# Fitting an Antibody Fv to the Dynein Light Chain

## The target and its site

The target is a dynein light chain from Chironomini, a group of midges. Proteins of this family are small subunits of the dynein motor. The binder is an antibody Fv, a heavy variable domain (H:) paired with a light one (L:), numbered sequentially along each chain.

Target sequence: MAPQIDKGEIDKILTEKIEKILAEEKEFKNGKVKRWSDNIIRECLRELVKLQKPYKFIVTCIINQRCGNGLYQYVSCFSDPTKDIITTMHWKNDIIHCIVSVYALPVL

Starting binder sequence: VH: QVQLQQSGGGSVKPGGSLKLSCSASGFDLTSSSLSWVRQTPEKRLEWVASMNHKGNAIYPDTVKGRFTISRDTVKNIVYLQMSSLRSEDTAMYYCVRKRQSSAYWGQGTTVTVSS VL: DVLLTQTPLSLPVSLGEQASISCRSSQSIDESNGFVTLEWYLQKPGQSPKLLIYKIYLRASGVPDRFSGSGSGTDFTLKISRVEAEDLGIYYCFQEQDYRWTFGGGTKLEIK

A model of the two together, with the target as the first chain:
């Protein structure tokens, strides 16, 4: 059986891919949000698949404009915490708040 | 790929002025923030200025009113104008580009303030 | 303002031994919205500081897995499981809150 994925590896992938897509953006544009989220999700999934572990991955992405409002996401799961990996990465810059969650569920 | 090349240090008497430069390559200043951090002779690191991607500046109280961060977005250079210099401003000054998963530091520029 | 206190100030070790460095903040570092900016830097002799650990426990690119970070609230730790000669230098913890930066006072790692 292949070794279990390390949560830190997932967190690193999430942070790096969010920064790749969003960090150079100079202003928030509603018309770009779908493309930003699709790119972040695609890049994260590409790296997760490269780990070559027998997992199903679900990646969710929330992108919000920073304008003084609060945004929070909470998750509860009925799961096996010894095998399932559930992690959420919060990322922000001056104009964008991004939350990406990964659900990594073994298939075996 | 990202490089920060510094210049402009030297020796000056108390009350004097110096302007430090940080030439950035591998990224555009209009899409990234840049900061200045100094290292004292006692090896303490102290933040002294930041400028965000829109050109807005922020300073600690210790240098506010004496130091000014500015930039030239055409030449891709960030500056630190230091005035009313004191002996406690003697340090190695670094420009720093920090993101959440990476940080790039210039090579450092020595500033000495002494009689 | 957030104050970061590092201990010890000097840490002599033998090669191959574990090293542990503490960073304590005057205020909780955990933000209510889940953001955390606690980092560790290493400055080797004659070099600029380099990022080792970000977000408490994530290793920066190229950092060996013998480096690990942990902690929460006000108490944070950097561990080196097996010290090598290339690990010598000064270690700094760092935090950012409201765009303002604070560094710990530094810990010099040196060979006995």
């Amino acid at each position: 059986m292949a070794p279990q994925i390390d949560k830190g590896e997932i967190d690193k992938i999430l942070t790096e891919k969010i920064e790749k897509i969003l960090a150079e953006e100079k202003e928030f544009k509603n018309g770009k949000v779908k493309r930003w989220s699709d790119n972040i999700i695609r890049e994260c999934l590409r790296e997760l698949v490269k780990l070559q572990k027998p997992y199903k991955f679900i990646v969710t992405c929330i992108i919000n404009q920073r304008c003084g409002n609060g945004l929070y996401q909470y998750v509860s799961c009925f799961s096996d915490p010894t095998k399932d990996i559930i992690t959420t990465m919060h990322w922000k810059n001056d104009i964008i708040h991004c939350i990406v969650s990964v659900y990594a569920l073994p298939v075996l | 790929q990202v490089q920060l090349q510094q210049s402009g240090g030297g020796s000056v008497k108390p009350g004097g002025s110096l302007k430090l430069s940080c030439s950035a390559s591998g990224f555009d200043l209009t899409s990234s923030s840049l900061s200045w951090v100094r290292q004292t002779p006692e090896k303490r690191l102290e933040w002294v200025a930041s400028m965000n991607h829109k050109g807005n500046a922020i300073y600690p109280d210790t240098v506010k009113g004496r130091f000014t961060i500015s930039r030239d977005t055409v030449k891709n250079i960030v500056y630190l104008q230091m005035s009313s210099l004191r002996s406690e401003d003697t340090a190695m000054y670094y420009c720093v580009r920090k993101r959440q998963s990476s940080a790039y530091w210039g090579q450092g520029t020595t500033v000495t303030v002494s009689s | 303002d957030v104050l970061l206190t590092q201990t010890p100030l000097s840490l002599p070790v033998s090669l191959g031994e574990q090293a542990s460095i503490s960073c304590r903040s005057s205020q909780s570092i955990d933000e209510s919205n889940g953001f955390v900016t606690l980092e560790w830097y290493l400055q080797k002799p004659g070099q600029s500081p380099k990022l080792l650990i970000y977000k408490i426990y994530l290793r920066a690119s190229g950092v060996p897995d013998r480096f690990s970070g942990s902690g929460s609230g006000t108490d944070f730790t950097l561990k080196i499981s097996r010290v090598e000669a290339e690990d010598l230098g000064i270690y700094y913890c760092f935090q950012e809150q409201d765009y303002r930066w604070t560094f710990g006072g530094g810990t010099k790692l040196e060979i006995k």

The site combines a helical face, running from target Lys7 to Glu19, with a strand around His90, Trp91 and Lys92, and loops holding Glu24, Lys26, Tyr72 and Asp94. It is rich in charge, with some greasy and aromatic surface. At the start, CDR-H3 lies by Glu19 and Glu24, CDR-L2 lies along the helix, and CDR-L1 reaches the strand.

Every structure and every binding outcome here is computed, and no experiment backs them. Each trial makes one or more swaps in the parent, meaning the best design so far. The parent changes only when a trial is predicted to bind better.

## CDR-H3 and CDR-L2 along the helix

Trial 1: When H:Arg99Leu is introduced into the parent, predicted binding to the target improves greatly, and the swap is kept. In CDR-H3, Arg99 hydrogen-bonds to the backbone of target Glu19 and forms a salt bridge with Glu24. Leu99 gives up both and packs against Glu19. The contacts alone don't explain so large a gain; perhaps an uncharged side chain pays less to shed its water. H:Arg97 still pairs with Glu24.

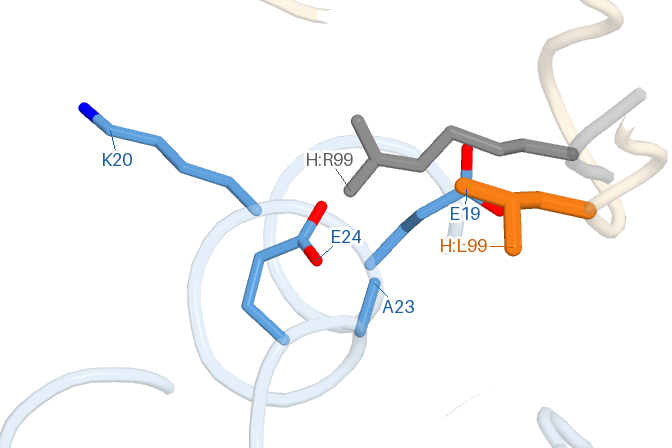
Close-up of H:Arg99Leu, with the old side chain in gray, the new one in orange, and target Glu19, Lys20, Ala23 and Glu24 in blue. Only one of the repeated predictions is pictured each time, with dashes for its possible hydrogen bonds; the description keeps to bonds found in a majority of the models.

Trial 2: From what the model says, H:Ser101Gly with L:Tyr57Phe likely diminishes binding, and by a wide margin, so the parent stays. In CDR-H3, Ser101 hydrogen-bonds to target Glu19 through both backbone and side chain; in CDR-L2, Tyr57 hydrogen-bonds to Asp11. The new complex is not modelled reliably enough to read its contacts. Both swaps remove a hydroxyl, which may matter, but the trial cannot separate them.

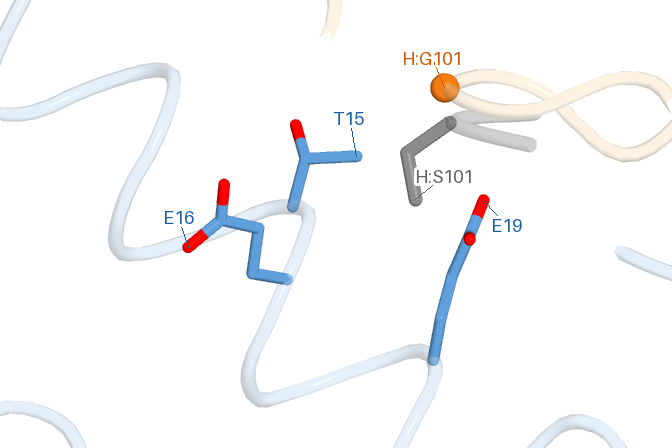
Close-up of H:Ser101Gly near target Thr15, Glu16 and Glu19.

Trial 3: Owing to L:Leu58Asn, the predicted complex weakens severely, and the swap is dropped. Leu58, in CDR-L2, packs against target Gly8, Asp11 and Lys12. Asn58 makes only slight contact with Asp11 and Lys12. A smaller, more polar side chain probably covers this patch less well. A backbone hydrogen bond from H:Ser102 to Glu19 also disappears.

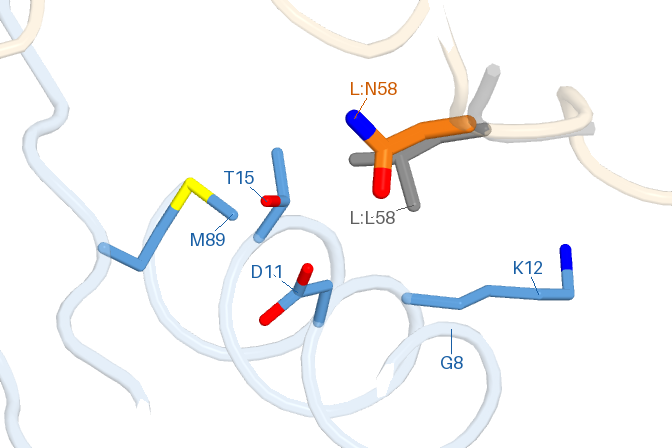
Close-up of L:Leu58Asn near target Gly8, Asp11, Lys12, Thr15 and Met89.

Trial 4: When you put H:Ser101Arg into the binder, predicted affinity for the target falls sharply, leaving the parent unchanged. Ser101 is the CDR-H3 residue with two hydrogen bonds to target Glu19. With arginine there, the model settles on no dependable interface. Arginine's positive charge ought to suit Glu19, so its size is the likelier problem.

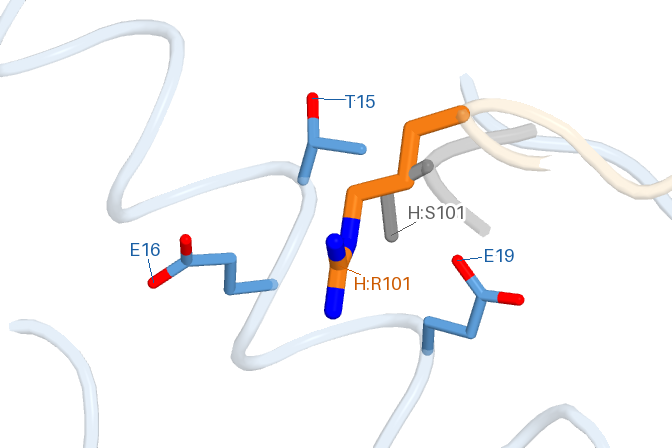
Close-up of H:Ser101Arg near target Thr15, Glu16 and Glu19.

## CDR-H1 at the loops, with CDR-L1 at the strand

Trial 5: When H:Ser33Trp is introduced into the parent, predicted binding to the target declines, and the parent stays. Ser33, in CDR-H1, only grazes target Asp94. Trp33 packs against Asp94 and hydrogen-bonds to it, while H:Ser31 regains contact with Glu24. Yet H:His53 loses its backbone hydrogen bond to Asp94, possibly because the bulky newcomer crowds it.

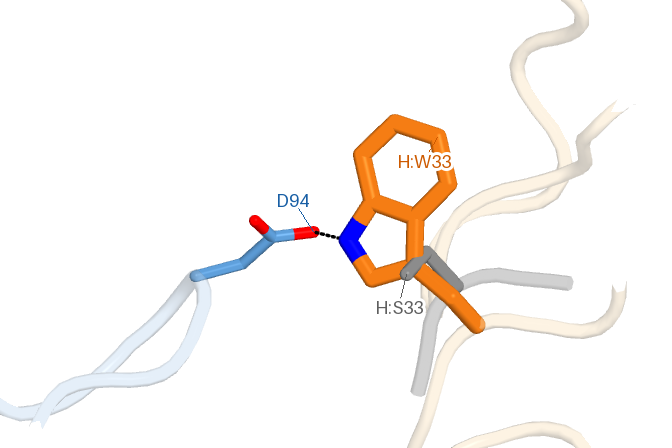
Close-up of H:Ser33Trp beside target Asp94.

Trial 6: From what the model says, the trio H:Gly26Arg, H:Phe27Tyr and L:Leu58Lys likely diminishes binding, again by a wide margin, and none is kept. Gly26 and Phe27, in CDR-H1, lightly touch target Glu24, while L:Leu58 packs on the helix. No trustworthy contacts emerge for the variant. Lysine, like asparagine before it, replaces a greasy side chain with a polar one, a plausible part of the loss, though the three swaps are not separated.

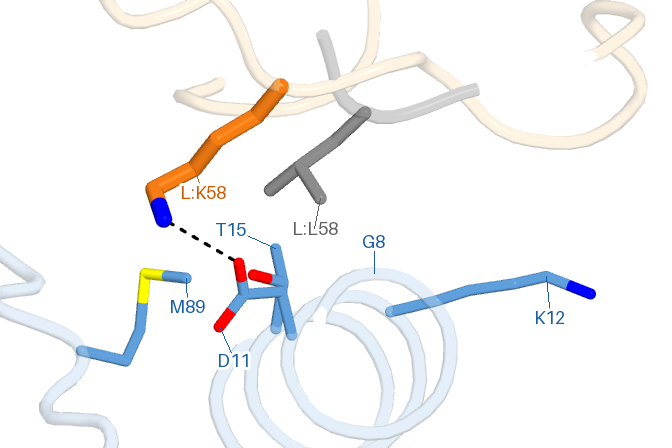
Close-up of L:Leu58Lys near target Gly8, Asp11, Lys12, Thr15 and Met89.

Trial 7: Owing to L:Asn33Thr, the predicted complex is neither clearly stronger nor clearly weaker, so the parent stays. Asn33, in CDR-L1, packs against target Tyr72 and makes a backbone hydrogen bond to His90. Thr33 keeps just a faint touch on His90. The lost contacts would suggest a penalty; that none appears hints that they contribute little.

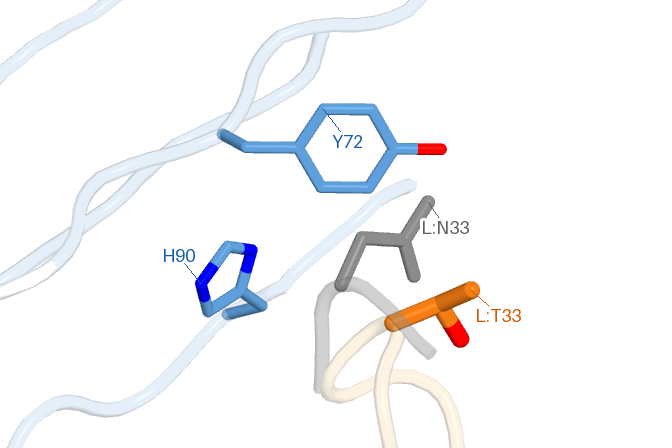
Close-up of L:Asn33Thr near target Tyr72 and His90.

Trial 8: When you put H:Ser33Thr and H:Ser101Thr into the binder, predicted affinity for the target rises, and both are carried forward. In CDR-H1, Thr33 gains a hydrogen bond to target Asp94. In CDR-H3, Thr101 keeps both hydrogen bonds to Glu19 and adds packing on Thr15, Glu16 and Glu19. Threonine retains serine's hydroxyl and adds a small methyl group, which may suit both places. The pair shares the credit.

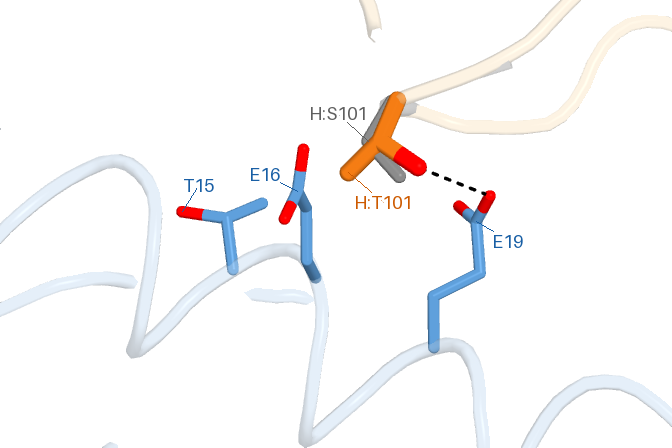
Close-up of H:Ser101Thr near target Thr15, Glu16 and Glu19.

## CDR-H2 at Asp94, and the light chain's reach

Trial 9: When H:His53Asn, H:Thr101Ser and H:Ser102Pro are introduced into the parent, predicted binding to the target declines steeply, and all three are dropped. In CDR-H2, Asn53 keeps a backbone hydrogen bond to target Asp94 but loses histidine's side-chain bond and its packing on Ile95. Ser101 loses threonine's packing on the helix, and Pro102 loses serine's hydrogen bond to Glu19. Proline has no hydroxyl to replace it, but the blame cannot be divided.

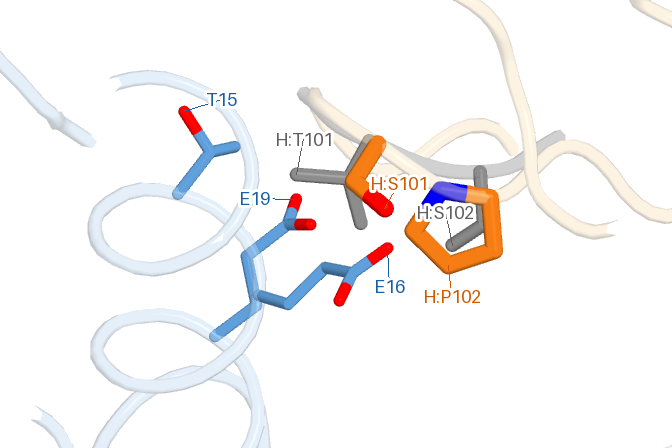
Close-up of H:Thr101Ser and H:Ser102Pro near target Thr15, Glu16 and Glu19.

Trial 10: From what the model says, L:Asn33Asp with L:Tyr57Trp likely diminishes binding, so the parent stays. Asp33 keeps the backbone hydrogen bond to target His90 and adds a salt bridge with Lys92. Trp57, in CDR-L2, loses tyrosine's hydrogen bond to Asp11 and merely brushes it. The missing hydroxyl may outweigh the new charge pair, though the swaps were not tested apart.

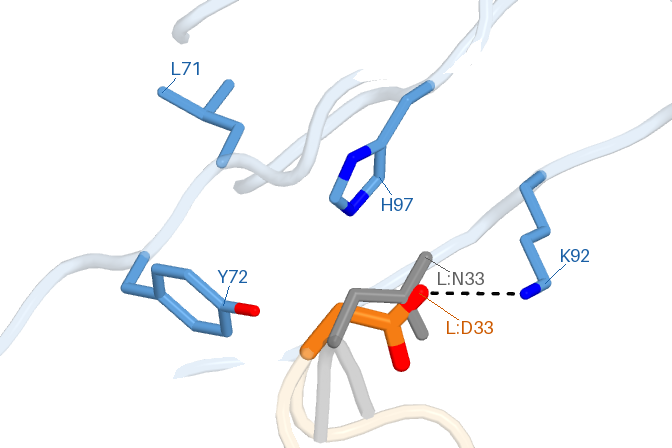
Close-up of L:Asn33Asp near target Leu71, Tyr72, Lys92 and His97.

Trial 11: Owing to L:Tyr54Gln, the complex is predicted to weaken, and the parent stands. Tyr54 is a framework residue beside CDR-L2 that packs against target Thr15. Gln54 hardly meets Thr15, and nearby L:Arg59 loses its backbone hydrogen bond to Lys12. The aromatic ring probably supplies contact surface that glutamine lacks.

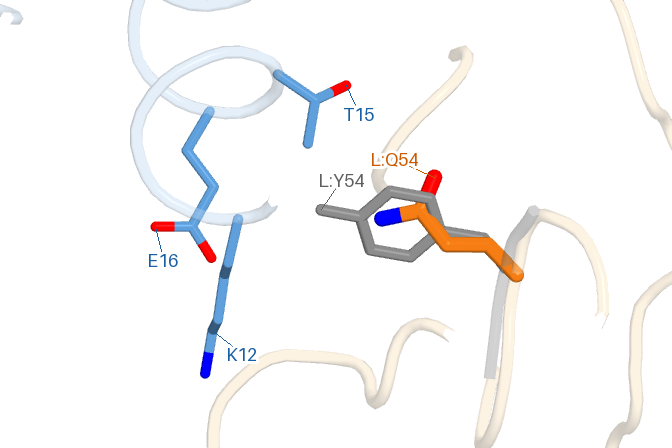
Close-up of L:Tyr54Gln near target Lys12, Thr15 and Glu16.

Trial 12: When you put L:Phe35Ala, L:Tyr54Leu and L:Ser61Ile into the binder, predicted affinity for the target falls, and none is kept. In CDR-L1, Phe35 packs across target His90, Trp91, Lys92 and His97; Ala35 keeps a slight contact with Lys92. Leu54 loses Thr15, while Ile61, in CDR-L2, gains packing on Glu16. Alanine's small size plausibly leaves surface uncovered, but the three effects are mixed.

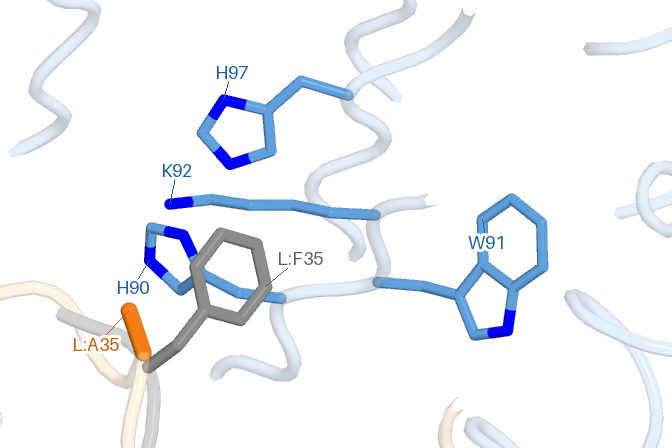
Close-up of L:Phe35Ala near target His90, Trp91, Lys92 and His97.

## CDR-L1 at its edge, and the heavy-chain loops

Trial 13: When L:Ser32Asp is introduced into the parent, predicted binding to the target holds about steady, and the swap is not adopted. Ser32, in CDR-L1, brushes target Tyr72, and Asp32 has no stable contact. With so little contact at stake, a small effect is unsurprising.

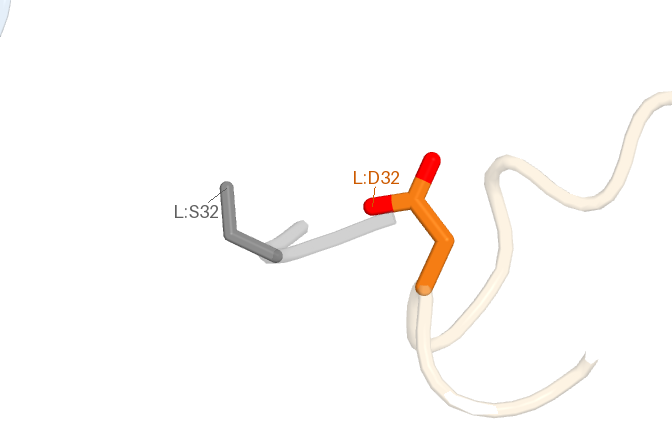
Close-up of L:Ser32Asp, with the old binder laid onto the new pose and no target residue near enough to be drawn.

Trial 14: From what the model says, H:His53Glu with H:Leu99Tyr likely diminishes binding, and greatly, so the parent stays. His53 holds target Asp94 by hydrogen bonds and packing, and Leu99 packs on Glu19. The variant's interface is too uncertain to read. Glutamate would bring a negative charge towards Asp94, a likely source of repulsion, but tyrosine's share remains unknown.

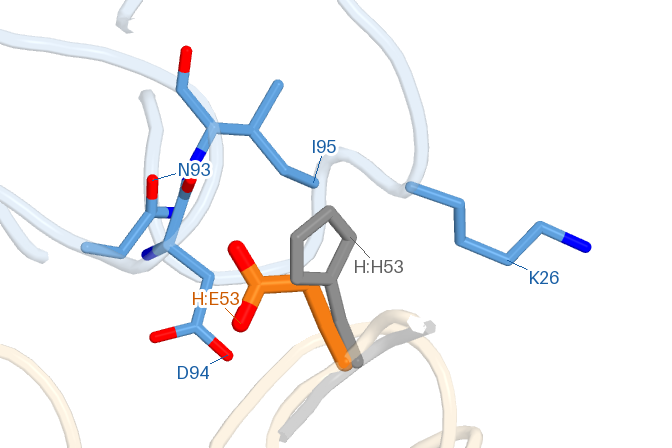
Close-up of H:His53Glu, with the variant laid onto the earlier design's pose near target Lys26, Asn93, Asp94 and Ile95.

Trial 15: Owing to H:Gln100Val, the complex is predicted to strengthen, and valine joins the parent. In CDR-H3, both residues make a backbone hydrogen bond to target Glu19 and pack on Trp91, so the contacts don't account for the gain. A nonpolar side chain may simply be more at ease against tryptophan.

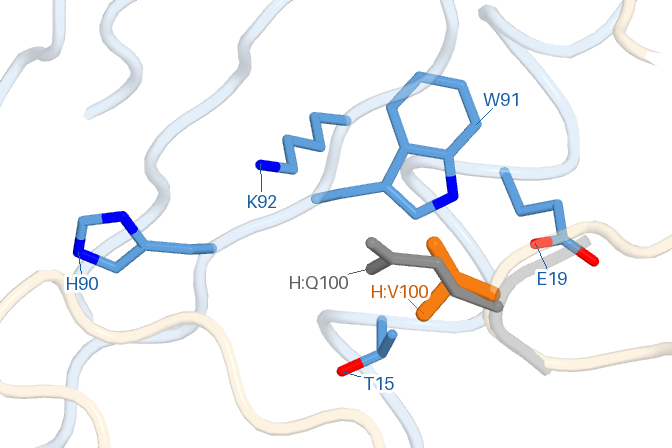
Close-up of H:Gln100Val near target Thr15, Glu19, His90, Trp91 and Lys92.

Trial 16: When you put L:Ser32Pro into the binder, predicted affinity for the target roughly holds, so the parent is unchanged. Neither residue has a lasting contact with the target. L:Tyr57 gains packing on Asp11, with no clear benefit.

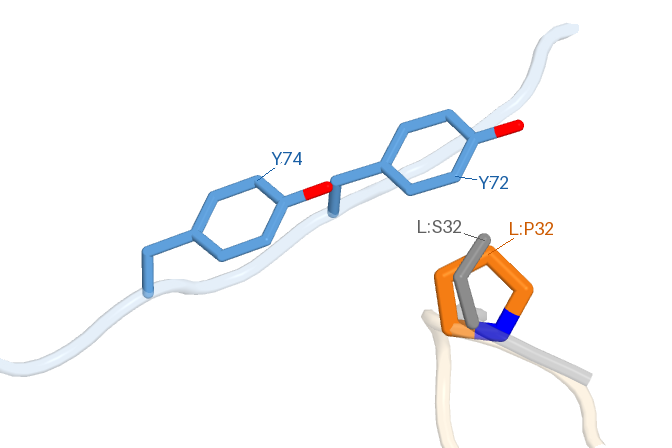
Close-up of L:Ser32Pro near target Tyr72 and Tyr74.

Trial 17: When H:Asp28Glu is introduced into the parent, predicted binding to the target stays about level, and aspartate remains. Both side chains, in CDR-H1, pack on target Lys26 and form a salt bridge with it. The same negative charge probably does the same job.

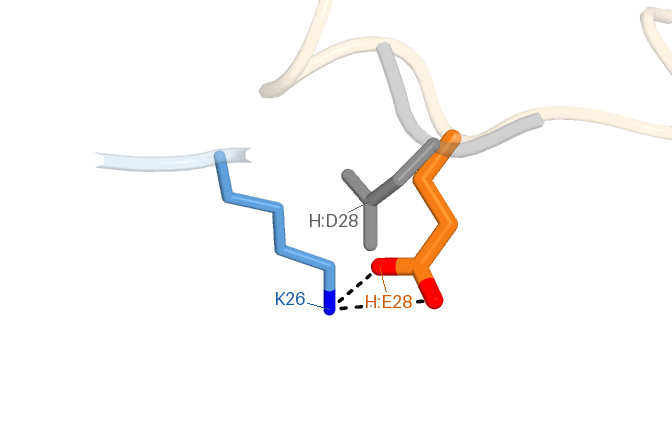
Close-up of H:Asp28Glu beside target Lys26.

Trial 18: From what the model says, H:Ser32Thr, H:Ser102Lys and L:Phe35Glu together likely enhance binding, and all three are kept. Thr32, in CDR-H1, grazes target Asp94 as serine did. Lys102, in CDR-H3, trades a hydrogen bond to Glu19 for a light touch. Glu35 gives up phenylalanine's packing on His90, Lys92 and His97 for a salt bridge with Lys92. That opposite-charge pairing may help, but no single swap can claim the gain.

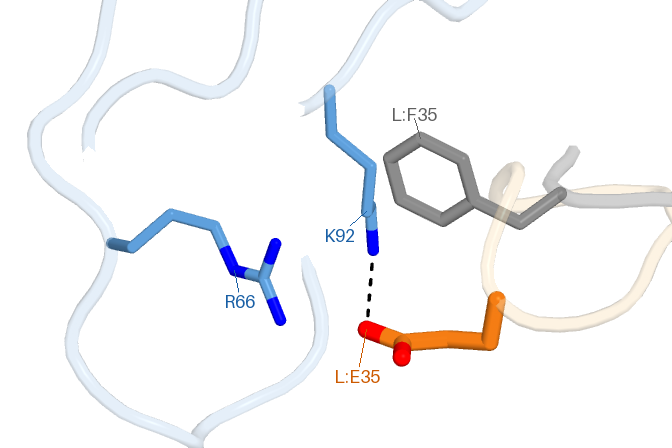
Close-up of L:Phe35Glu near target Arg66 and Lys92, with the old binder laid onto the new pose.

The best design overall is the one from trial 18, predicted to bind far better than the start. It carries H:Ser32Thr, H:Ser33Thr, H:Arg99Leu, H:Gln100Val, H:Ser101Thr, H:Ser102Lys and L:Phe35Glu.

Final binder sequence: VH: QVQLQQSGGGSVKPGGSLKLSCSASGFDLTSTTLSWVRQTPEKRLEWVASMNHKGNAIYPDTVKGRFTISRDTVKNIVYLQMSSLRSEDTAMYYCVRKLVTKAYWGQGTTVTVSS VL: DVLLTQTPLSLPVSLGEQASISCRSSQSIDESNGEVTLEWYLQKPGQSPKLLIYKIYLRASGVPDRFSGSGSGTDFTLKISRVEAEDLGIYYCFQEQDYRWTFGGGTKLEIK

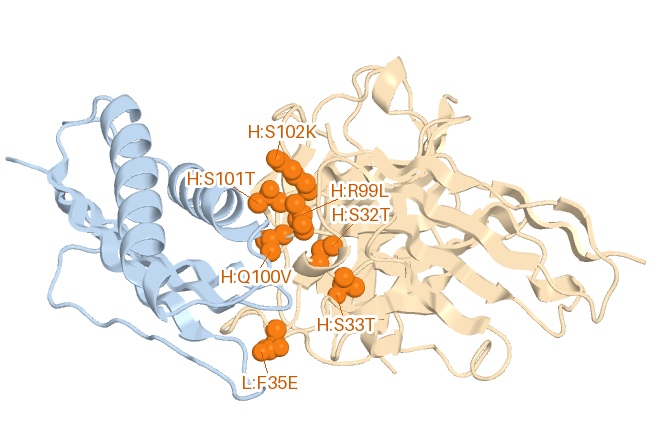
The whole final complex, with the target in pale blue, the binder in pale orange, and side chains that differ from the start shown as orange spheres.

## What this target wants from a binder

Around target Glu19, the predictions favor a compact CDR-H3: leucine at H:99, valine at H:100 and threonine at H:101. Arginine is disfavored at both H:99 and H:101. Glycine at H:101 also appears in a losing trial, though not alone.

Along the helix, they favor a greasy L:Leu58 and an aromatic L:Tyr54. L:Tyr57 looks worth keeping for its hydroxyl, but its replacements were only tried alongside other swaps.

At Asp94, they favor a small hydroxyl residue at H:33 over tryptophan. H:His53 seems best left alone, and an acid there looks risky, again on bundled evidence. An acid at H:28 suits Lys26, whether aspartate or glutamate.

At Lys92, glutamate at L:35 is promising but not proven by itself. Nearby, L:32 tolerates change, and so does L:33, at least to threonine.

The general lesson is to match charge where the target offers a partner, keep side chains compact by Glu19, and not judge a swap by its number of contacts alone.